User: My target is TagF, a type VI secretion system-associated protein from Pseudomonadota.

Target sequence: MDQQLTGFFGKVPSHGDFVSRRLPEAFLRPWDTWLQNGLQHSRERLGERWLEVYLCSPVWRFALAAGVCGKQGWAGVMLPSVDRVGRYFPLTVAVASEDVPLFARLEQDGEWYAQVERLALSTLVEGFTMTAFDSALRALPPPSPLIRGEEGAAAGHSLFWTEGSPLLAPSTVDVAGLPGASTFVDMLAGRSQV

Starting minibinder: MLKDVILLNIEVVKSIIGGVSDEEIEEKIEEVKEIVEEGLSEEALEKLAELIQELMDRGFSLSETKRGYERYIYFFAALMLIWAVNYVRRNR

Predicted complex (target, then binder):
Amino acid sequence: MDQQLTGFFGKVPSHGDFVSRRLPEAFLRPWDTWLQNGLQHSRERLGERWLEVYLCSPVWRFALAAGVCGKQGWAGVMLPSVDRVGRYFPLTVAVASEDVPLFARLEQDGEWYAQVERLALSTLVEGFTMTAFDSALRALPPPSPLIRGEEGAAAGHSLFWTEGSPLLAPSTVDVAGLPGASTFVDMLAGRSQV
Amino acid sequence: MLKDVILLNIEVVKSIIGGVSDEEIEEKIEEVKEIVEEGLSEEALEKLAELIQELMDRGFSLSETKRGYERYIYFFAALMLIWAVNYVRRNR
């Protein structure tokens, strides 16, 4: 059994192609498909405004119940990013987690999420190195172990929350599976933007 | 023109930073804008890199004391400039 160590997937400005560590195919395949489809749909909806909207899109925290991306639950963050040649794709930093009530992650793990966000944002710093980033993630304590809460997580649901962006007020999204394409665009640009 | 791409992004960054009323950063943005307006010299690119780093430093400093998305404003601004610089280097 591998360790419950925090991994990552996406693009960072210092590298010319996707970077990925410690996230299994059971997570990556549905997650990558979701991001690719969502980004494509958002480009179609937003047209010429897409790039500006995307680069200012929110930092999202998330908790996924078991069944959304494979058998395990997940906790993590996603944020807009770009690669060395200016191609855009989000950076995701995530760890497999116990299947707890999803709102318990939101309500009780703020410190862990803040630490993960800080590390993810550090990928934008001029002195960024993959080695230091990976070492910091390996040293990161996991999110809280099982915490007291109501009975079981909402099976098959995902919970996303953010403090917002210039275009989006603080928001929470709770859906079965991963958010659909229309909801994905709202997560970038806010409702009624188009 | 590549210069126009950078200047457009600087205007968006000014608007975003204006929303949090950070006079020190606003002054630095104007200084960099003036240099870029003169041309995309190596000095202009160096000043953009310095501004990006200043925005990152400010963002991390404020993340310790602020709530809401305002603490991310500096990271959004930095990302827009990073994109612009990477785009210019790709197309030169």
């Amino acid at each position: 059994m591998d360790q419950q160590l925090t991994g990552f997937f996406g693009k960072v400005p210092s590298h010319g192609d996707f970077v990925s560590r410690r996230l299994p195919e059971a997570f990556l395949r549905p997650w990558d498909t979701w991001l690719q489809n969502g980004l494509q749909h958002s480009r179609e909806r937003l047209g010429e405004r897409w790039l500006e909207v995307y680069l200012c899109s929110p930092v999202w925290r998330f908790a996924l119940a078991a069944g959304v991306c494979g058998k395990q639950g997940w906790a993590g963050v996603m944020l807009p990013s770009v690669d060395r040649v200016g191609r855009y794709f989000p950076l995701t930093v995530a760890v497999a987690s116990e299947d707890v009530p999803l709102f318990a992650r939101l309500e009780q793990d703020g410190e862990w999420y803040a630490q993960v966000e800080r590390l993810a944002l550090s990928t934008l710093v001029e002195g960024f190195t993959m080695t230091a980033f990976d070492s910091a993630l390996r040293a990161l304590p996991p999110p809280s172990p099982l915490i007291r809460g109501e009975e079981g997580a909402a099976a098959g649901h995902s919970l996303f929350w953010t403090e917002g962006s210039p275009l989006l007020a603080p928001s929470t999204v709770d859906v079965a599976g991963l958010p659909g394409a229309s909801t994905f665009v709202d997560m970038l640009a806010g409702r009624s933007q188009v | 023109m590549l210069k126009d791409v950078i200047l457009l992004n600087i205007e968006v960054v000014k608007s975003i930073i204006g929303g949090v009323s950070d006079e020190e950063i606003e002054e630095k943005i104007e200084e960099v804008k003036e240099i870029v307006e003169e041309g995309l010299s190596e000095e202009a690119l160096e000043k953009l890199a310095e501004l990006i780093q200043e925005l990152m430093d400010r963002g991390f400093s404020l993340s310790e004391t602020k709530r809401g998305y305002e603490r991310y404003i500096y990271f959004f601004a930095a990302l827009m400039l990073i994109w612009a610089v990477n785009y210019v280097r790709r197309n030169r």

How does this 92-residue design sit on the target?

Model: All structures and binding effects here are computed predictions, not experimental measurements. Binder helix 4 supplies most of the interface. Its L79, M80, I82 and W83 cover a largely nonpolar surface that includes target L55, V82 and L124, while its R71 forms a salt bridge with target E117. Binder helix 3 lies against the target stretch from R118 to E126.

User: The start is our incumbent, the design to beat. Its F60 rests on target R118, L121, S122 and V125. Is the F60Y candidate predicted to bind worse?

Model: Yes, worse. The binder sits differently, and Y60 touches only target R118. The added hydroxyl probably suits this partly nonpolar patch poorly.

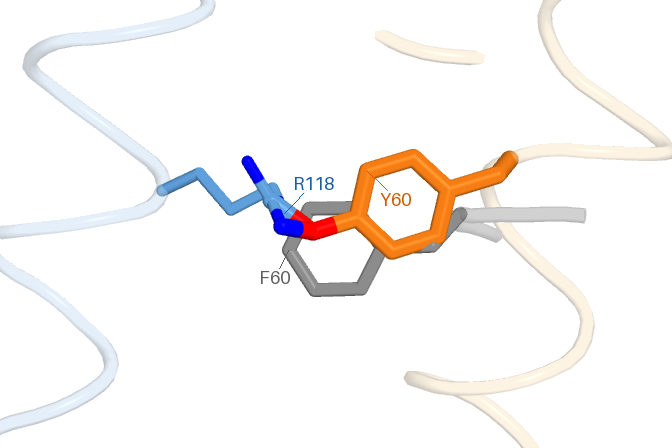
F60Y beside target R118, with the old binder laid onto the new pose (old side chain gray, new orange, target residues blue). The close-ups each come from a single predicted structure, whose polar contacts are dashed; some don't hold up in repeat predictions, and the text doesn't count them.

User: Binder F75 leans on target L121. Does F75I undermine the incumbent's predicted binding?

Model: Yes, severely. No reliable bound arrangement emerges. Isoleucine is also hydrophobic, but its shorter, branched shape may not cover target L121 as the ring does.

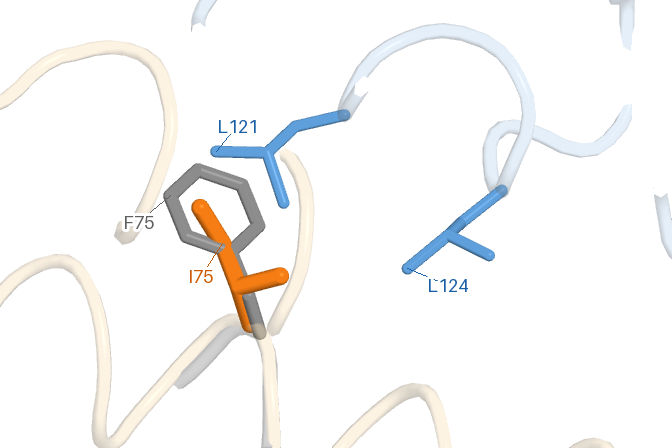
F75I overlaid on the earlier pose, with target L121 and L124.

User: Binder Y69 lies along target G164, S165 and P166. How does Y69I look for binding?

Model: Very poor; predicted binding deteriorates sharply, and the binder's placement becomes uncertain. A flat ring may fit this loop better than a branched chain.

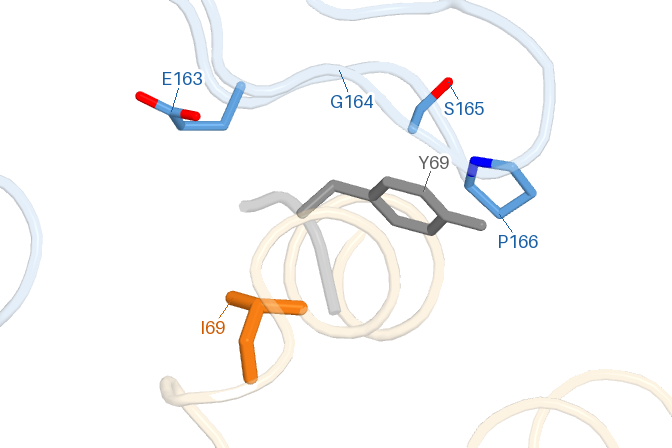
Y69I overlaid on the earlier pose, with target E163 through P166.

User: Binder M56 touches target L124 and V125. Should we expect M56L to bind worse?

Model: No, better, so it becomes the incumbent. L56 keeps both partners, although binder L79 loses contact with target L124. Leucine is less flexible than methionine and may fill the same nonpolar spot at a lower cost in lost motion.

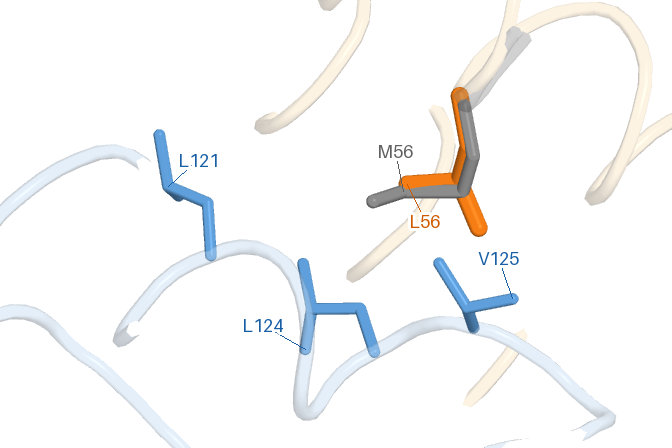
M56L with target L121, L124 and V125.

User: Binder F76 meets target C56, S57, S165 and P166. Does F76L undermine what the incumbent does well?

Model: Yes, predicted binding is far worse, with no dependable pose. Leucine's forked end may fit awkwardly here, though there are no reliable contacts to confirm that.

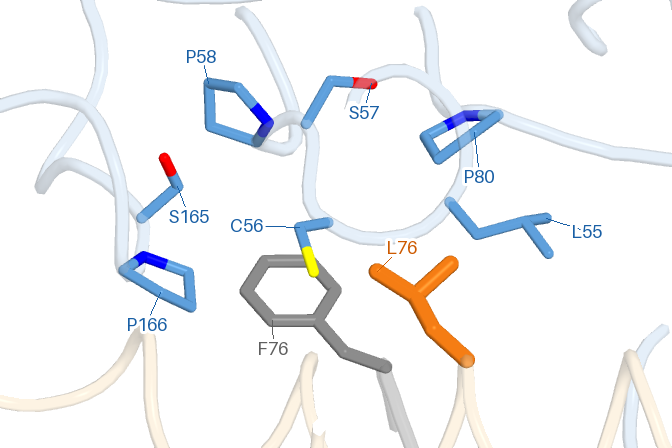
F76L with nearby target residues, including C56, S57, S165 and P166.

User: Back to binder Y69, on the target's G164 to P166 loop. How does Y69N look?

Model: Poor; modelled binding falls steeply, and the binder has no clear placement. With both a polar and a nonpolar replacement failing, tyrosine's broad ring seems to matter.

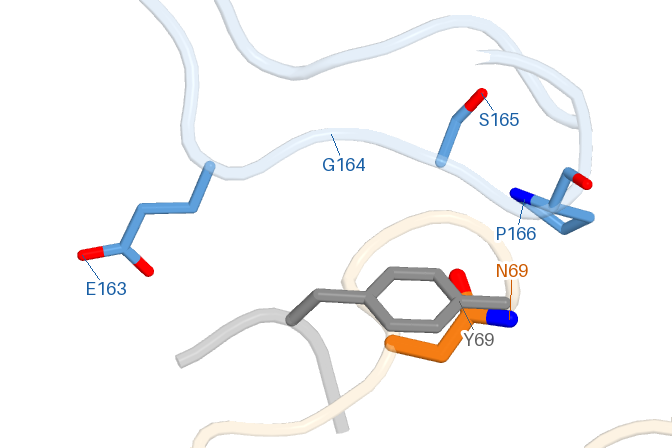
Y69N overlaid on the earlier pose, with target E163 through P166.

User: Binder R90 contacts target V85. Is R90H predicted to bind worse?

Model: No, better, making M56L/R90H the incumbent. H90 still touches target V85, so the contacts alone don't explain the gain. A mostly neutral histidine may be more welcome than a positive charge beside a target loop carrying R84 and R87.

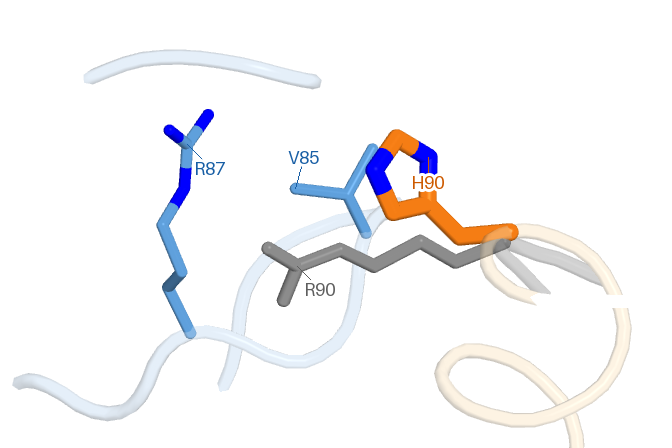
R90H with target V85 and R87.

User: Binder F76 still spans target C56, S57, S165 and P166. Does F76S undermine the incumbent?

Model: No, it builds on it: predicted binding improves, and the edit is carried forward. S76 touches target C56 and P166. Binder I16 now reaches target P166 and binder M80 reaches target C56, while binder Y69 lets go of target G164 and S165. A very small side chain may let its neighbours settle against the target in a way leucine cannot.

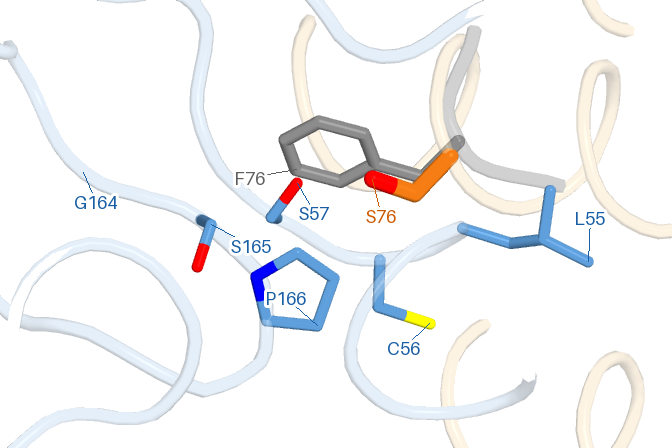
F76S with target L55 through S57 and G164 through P166.

User: Binder I82 sits against target P13 and L124. How does I82M look for binding?

Model: Poor; the prediction is much worse and gives no trustworthy pose. Compact isoleucine probably fits this spot in a way the longer, more flexible methionine does not.

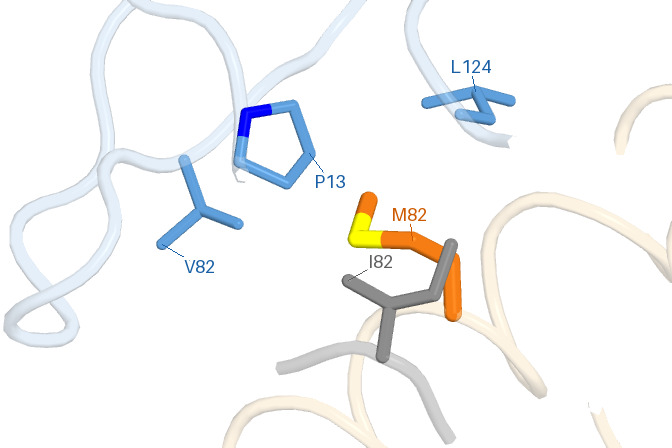
I82M with target P13, V82 and L124.

User: Binder F60 covers target R118, L121, S122 and V125. Is F60R expected to bind worse?

Model: Yes, far worse, with no convincing bound structure. Arginine would bring a positive charge next to target R118 and remove a nonpolar ring, and either could hurt.

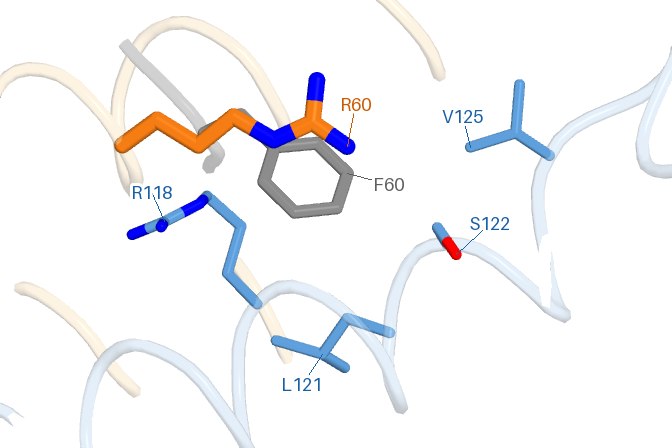
F60R with target R118, L121, S122 and V125.

User: Binder F75 still touches target L121. Does F75D undermine the incumbent's modelled binding?

Model: Yes, badly. The binder cannot be placed with confidence. Aspartate is short, charged and costly to bury against a leucine. Together with F75I, this suggests a need for a large nonpolar face.

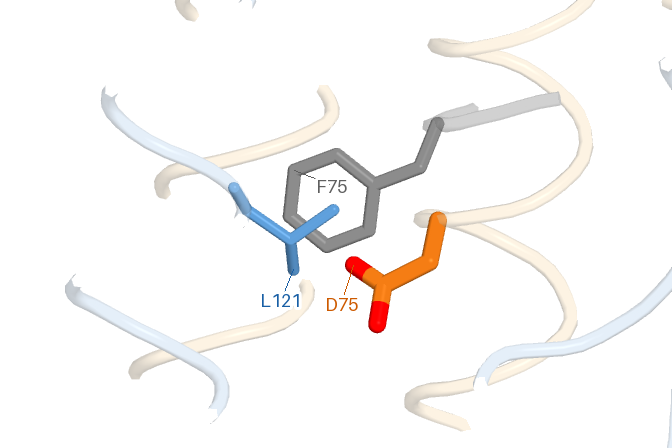
F75D with target L121.

User: Binder S76 lies against target C56 and P166. How does S76K look?

Model: Poor; computed binding drops a long way, and no pose is well supported. Size alone is an unlikely explanation, since phenylalanine can be accommodated. Lysine's charge may be hard to bury here.

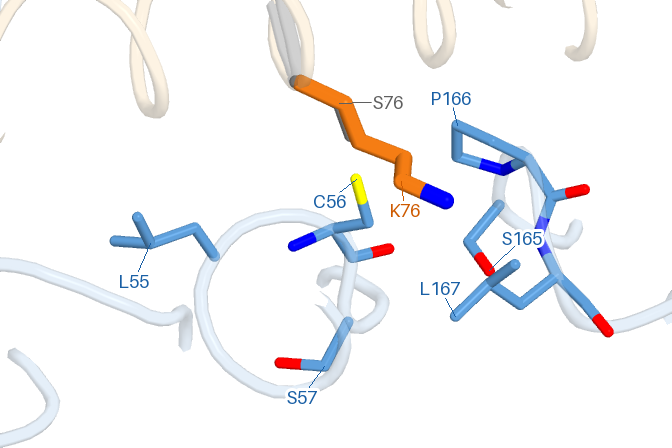
S76K overlaid on the earlier pose, with target residues including C56 and P166.

User: Binder I16, on helix 1, touches target P166. Is the I16Y candidate predicted to bind worse?

Model: No, about equally, so the incumbent stays. Y16 keeps target P166, adds target C56 and hydrogen-bonds to target E52, but binder M80 loses its contact with target C56. The gains and the loss may cancel.

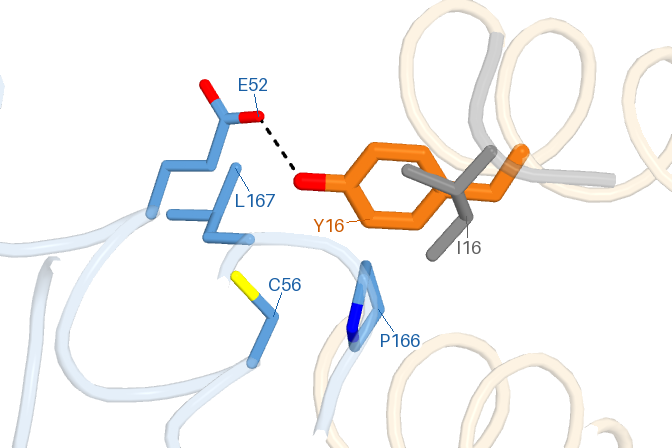
I16Y with target E52, C56, P166 and L167.

User: Binder Q53 touches target E126 and hydrogen-bonds to its backbone. Does Q53A undermine the incumbent?

Model: No, it keeps pace in the predictions, though it isn't adopted. A53 makes no lasting target contact. Binder Y72 trades target V59 and E117, including a hydrogen bond to the latter, for target G164 and S165. The glutamine's bond may be worth little because water can replace it.

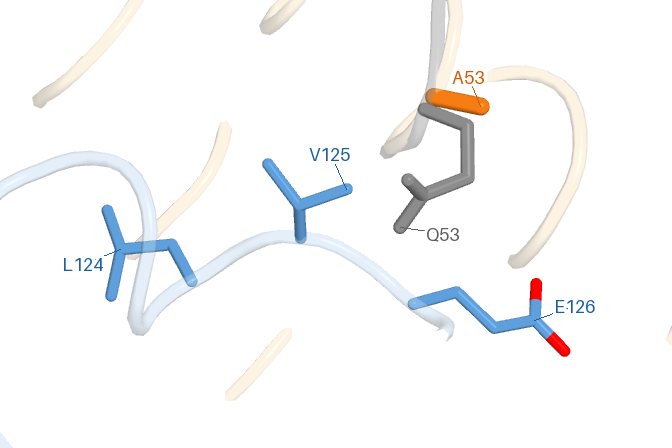
Q53A with target L124, V125 and E126.

User: Binder F60 remains on target R118, L121, S122 and V125. How does F60G look for binding?

Model: Poor; predicted binding deteriorates greatly, leaving the pose unresolved. Glycine removes the whole side chain and may also loosen helix 3.

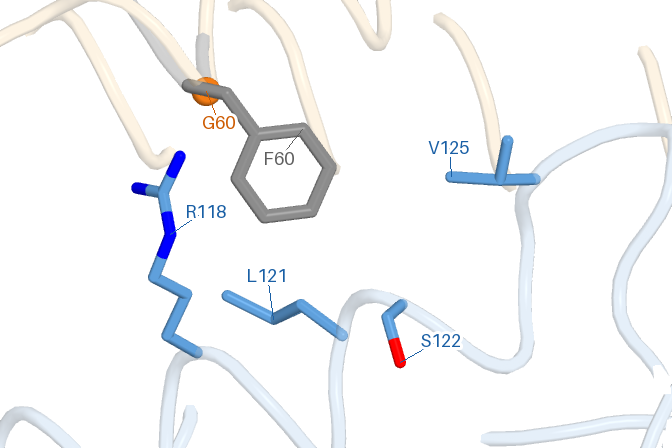
F60G overlaid on the earlier pose, with target R118, L121, S122 and V125.

User: Binder I73 only grazes target P166. Should we expect I73H to bind worse?

Model: No, about equally, and the incumbent stands. H73 rests more fully on target P166. Binder I16 gains target C56, while binder M80 swaps that residue for target E52. This looks like a reshuffling of contacts without net benefit.

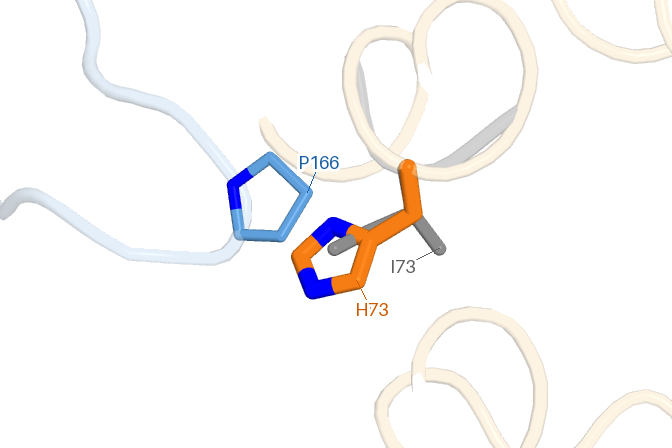
I73H with target P166.

User: Binder V13, on helix 1, has no consistent target contact. Does V13I undermine predicted binding?

Model: No, it holds level without displacing the incumbent. I13 also stays off the target, so the extra carbon probably has little to act on.

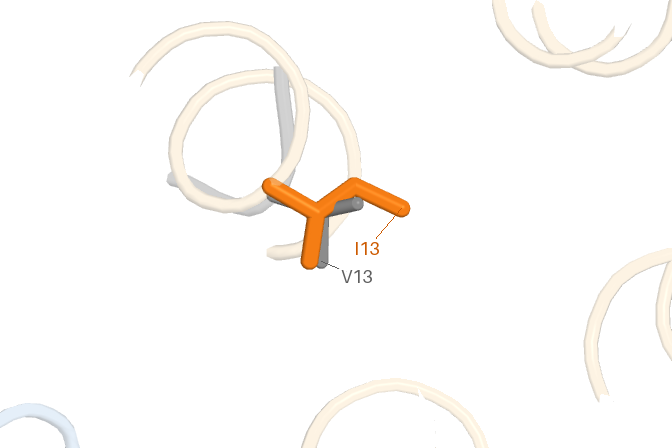
V13I, with no target residue close enough to draw.

User: Binder L8, on the same helix, also lacks a regular target partner. How does L8P look?

Model: Unremarkable, with predicted binding about unchanged, so it isn't kept. P8 gains no contact. Proline usually strains a helix, so this tie is no assurance about folding stability.

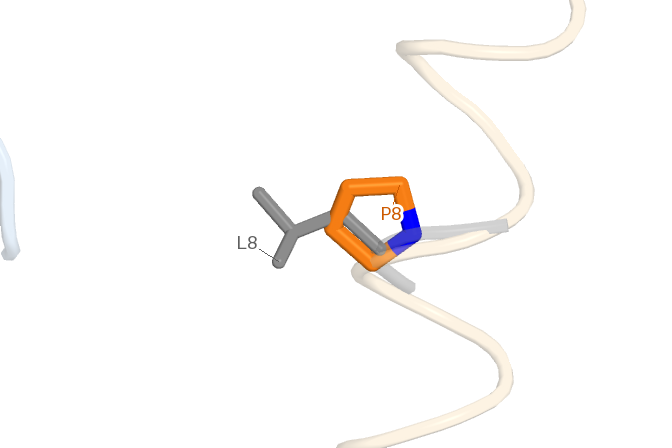
L8P, with no target residue near enough to show.

User: Which design comes out best overall?

Model: M56L/F76S/R90H, which is predicted to bind far better than the start and has a confidently modelled interface.

Its sequence: MLKDVILLNIEVVKSIIGGVSDEEIEEKIEEVKEIVEEGLSEEALEKLAELIQELLDRGFSLSETKRGYERYIYFSAALMLIWAVNYVRHNR

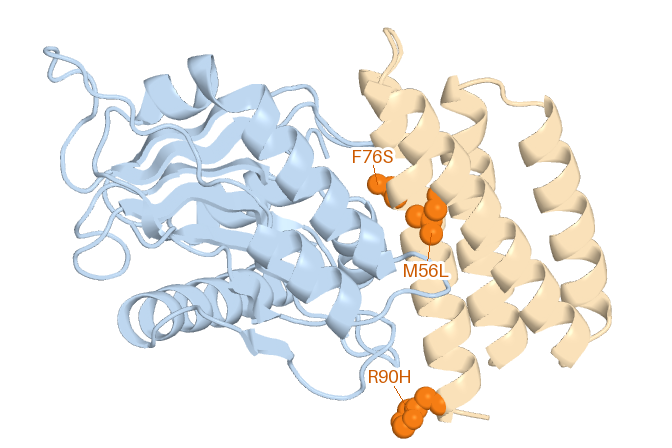
The whole final complex, with the target pale blue, the binder pale orange and side chains that differ from the start as orange spheres.

User: So what does this target want from a binder?

Model: The predictions favor closely fitted nonpolar side chains around target L121, L124 and V125: phenylalanine at binder positions 60 and 75, leucine at 56 and isoleucine at 82. They prefer a small serine at 76, facing target C56 and P166, and histidine over arginine at 90, beside target V85. Binder Y69 is worth keeping, though its replacements are compared only in designs that still carry F76.

Binder L79, M80 and W83 cover the patch around target L55 and V82. Binder R71 and Y72 make polar contacts with target E117, while binder W83 and N86 hydrogen-bond to the target backbone. None of these is edited, so their importance is inferred from the structure alone.

The predictions argue against charged replacements at binder positions 60, 75 and 76, and against adding a hydroxyl or removing the ring at 60. They also warn against treating hydrophobic residues as interchangeable, since F75I, F76L and I82M all fare far worse. Binder positions 8, 13, 16, 53 and 73 each tolerate the one edit tried, with no clear predicted gain.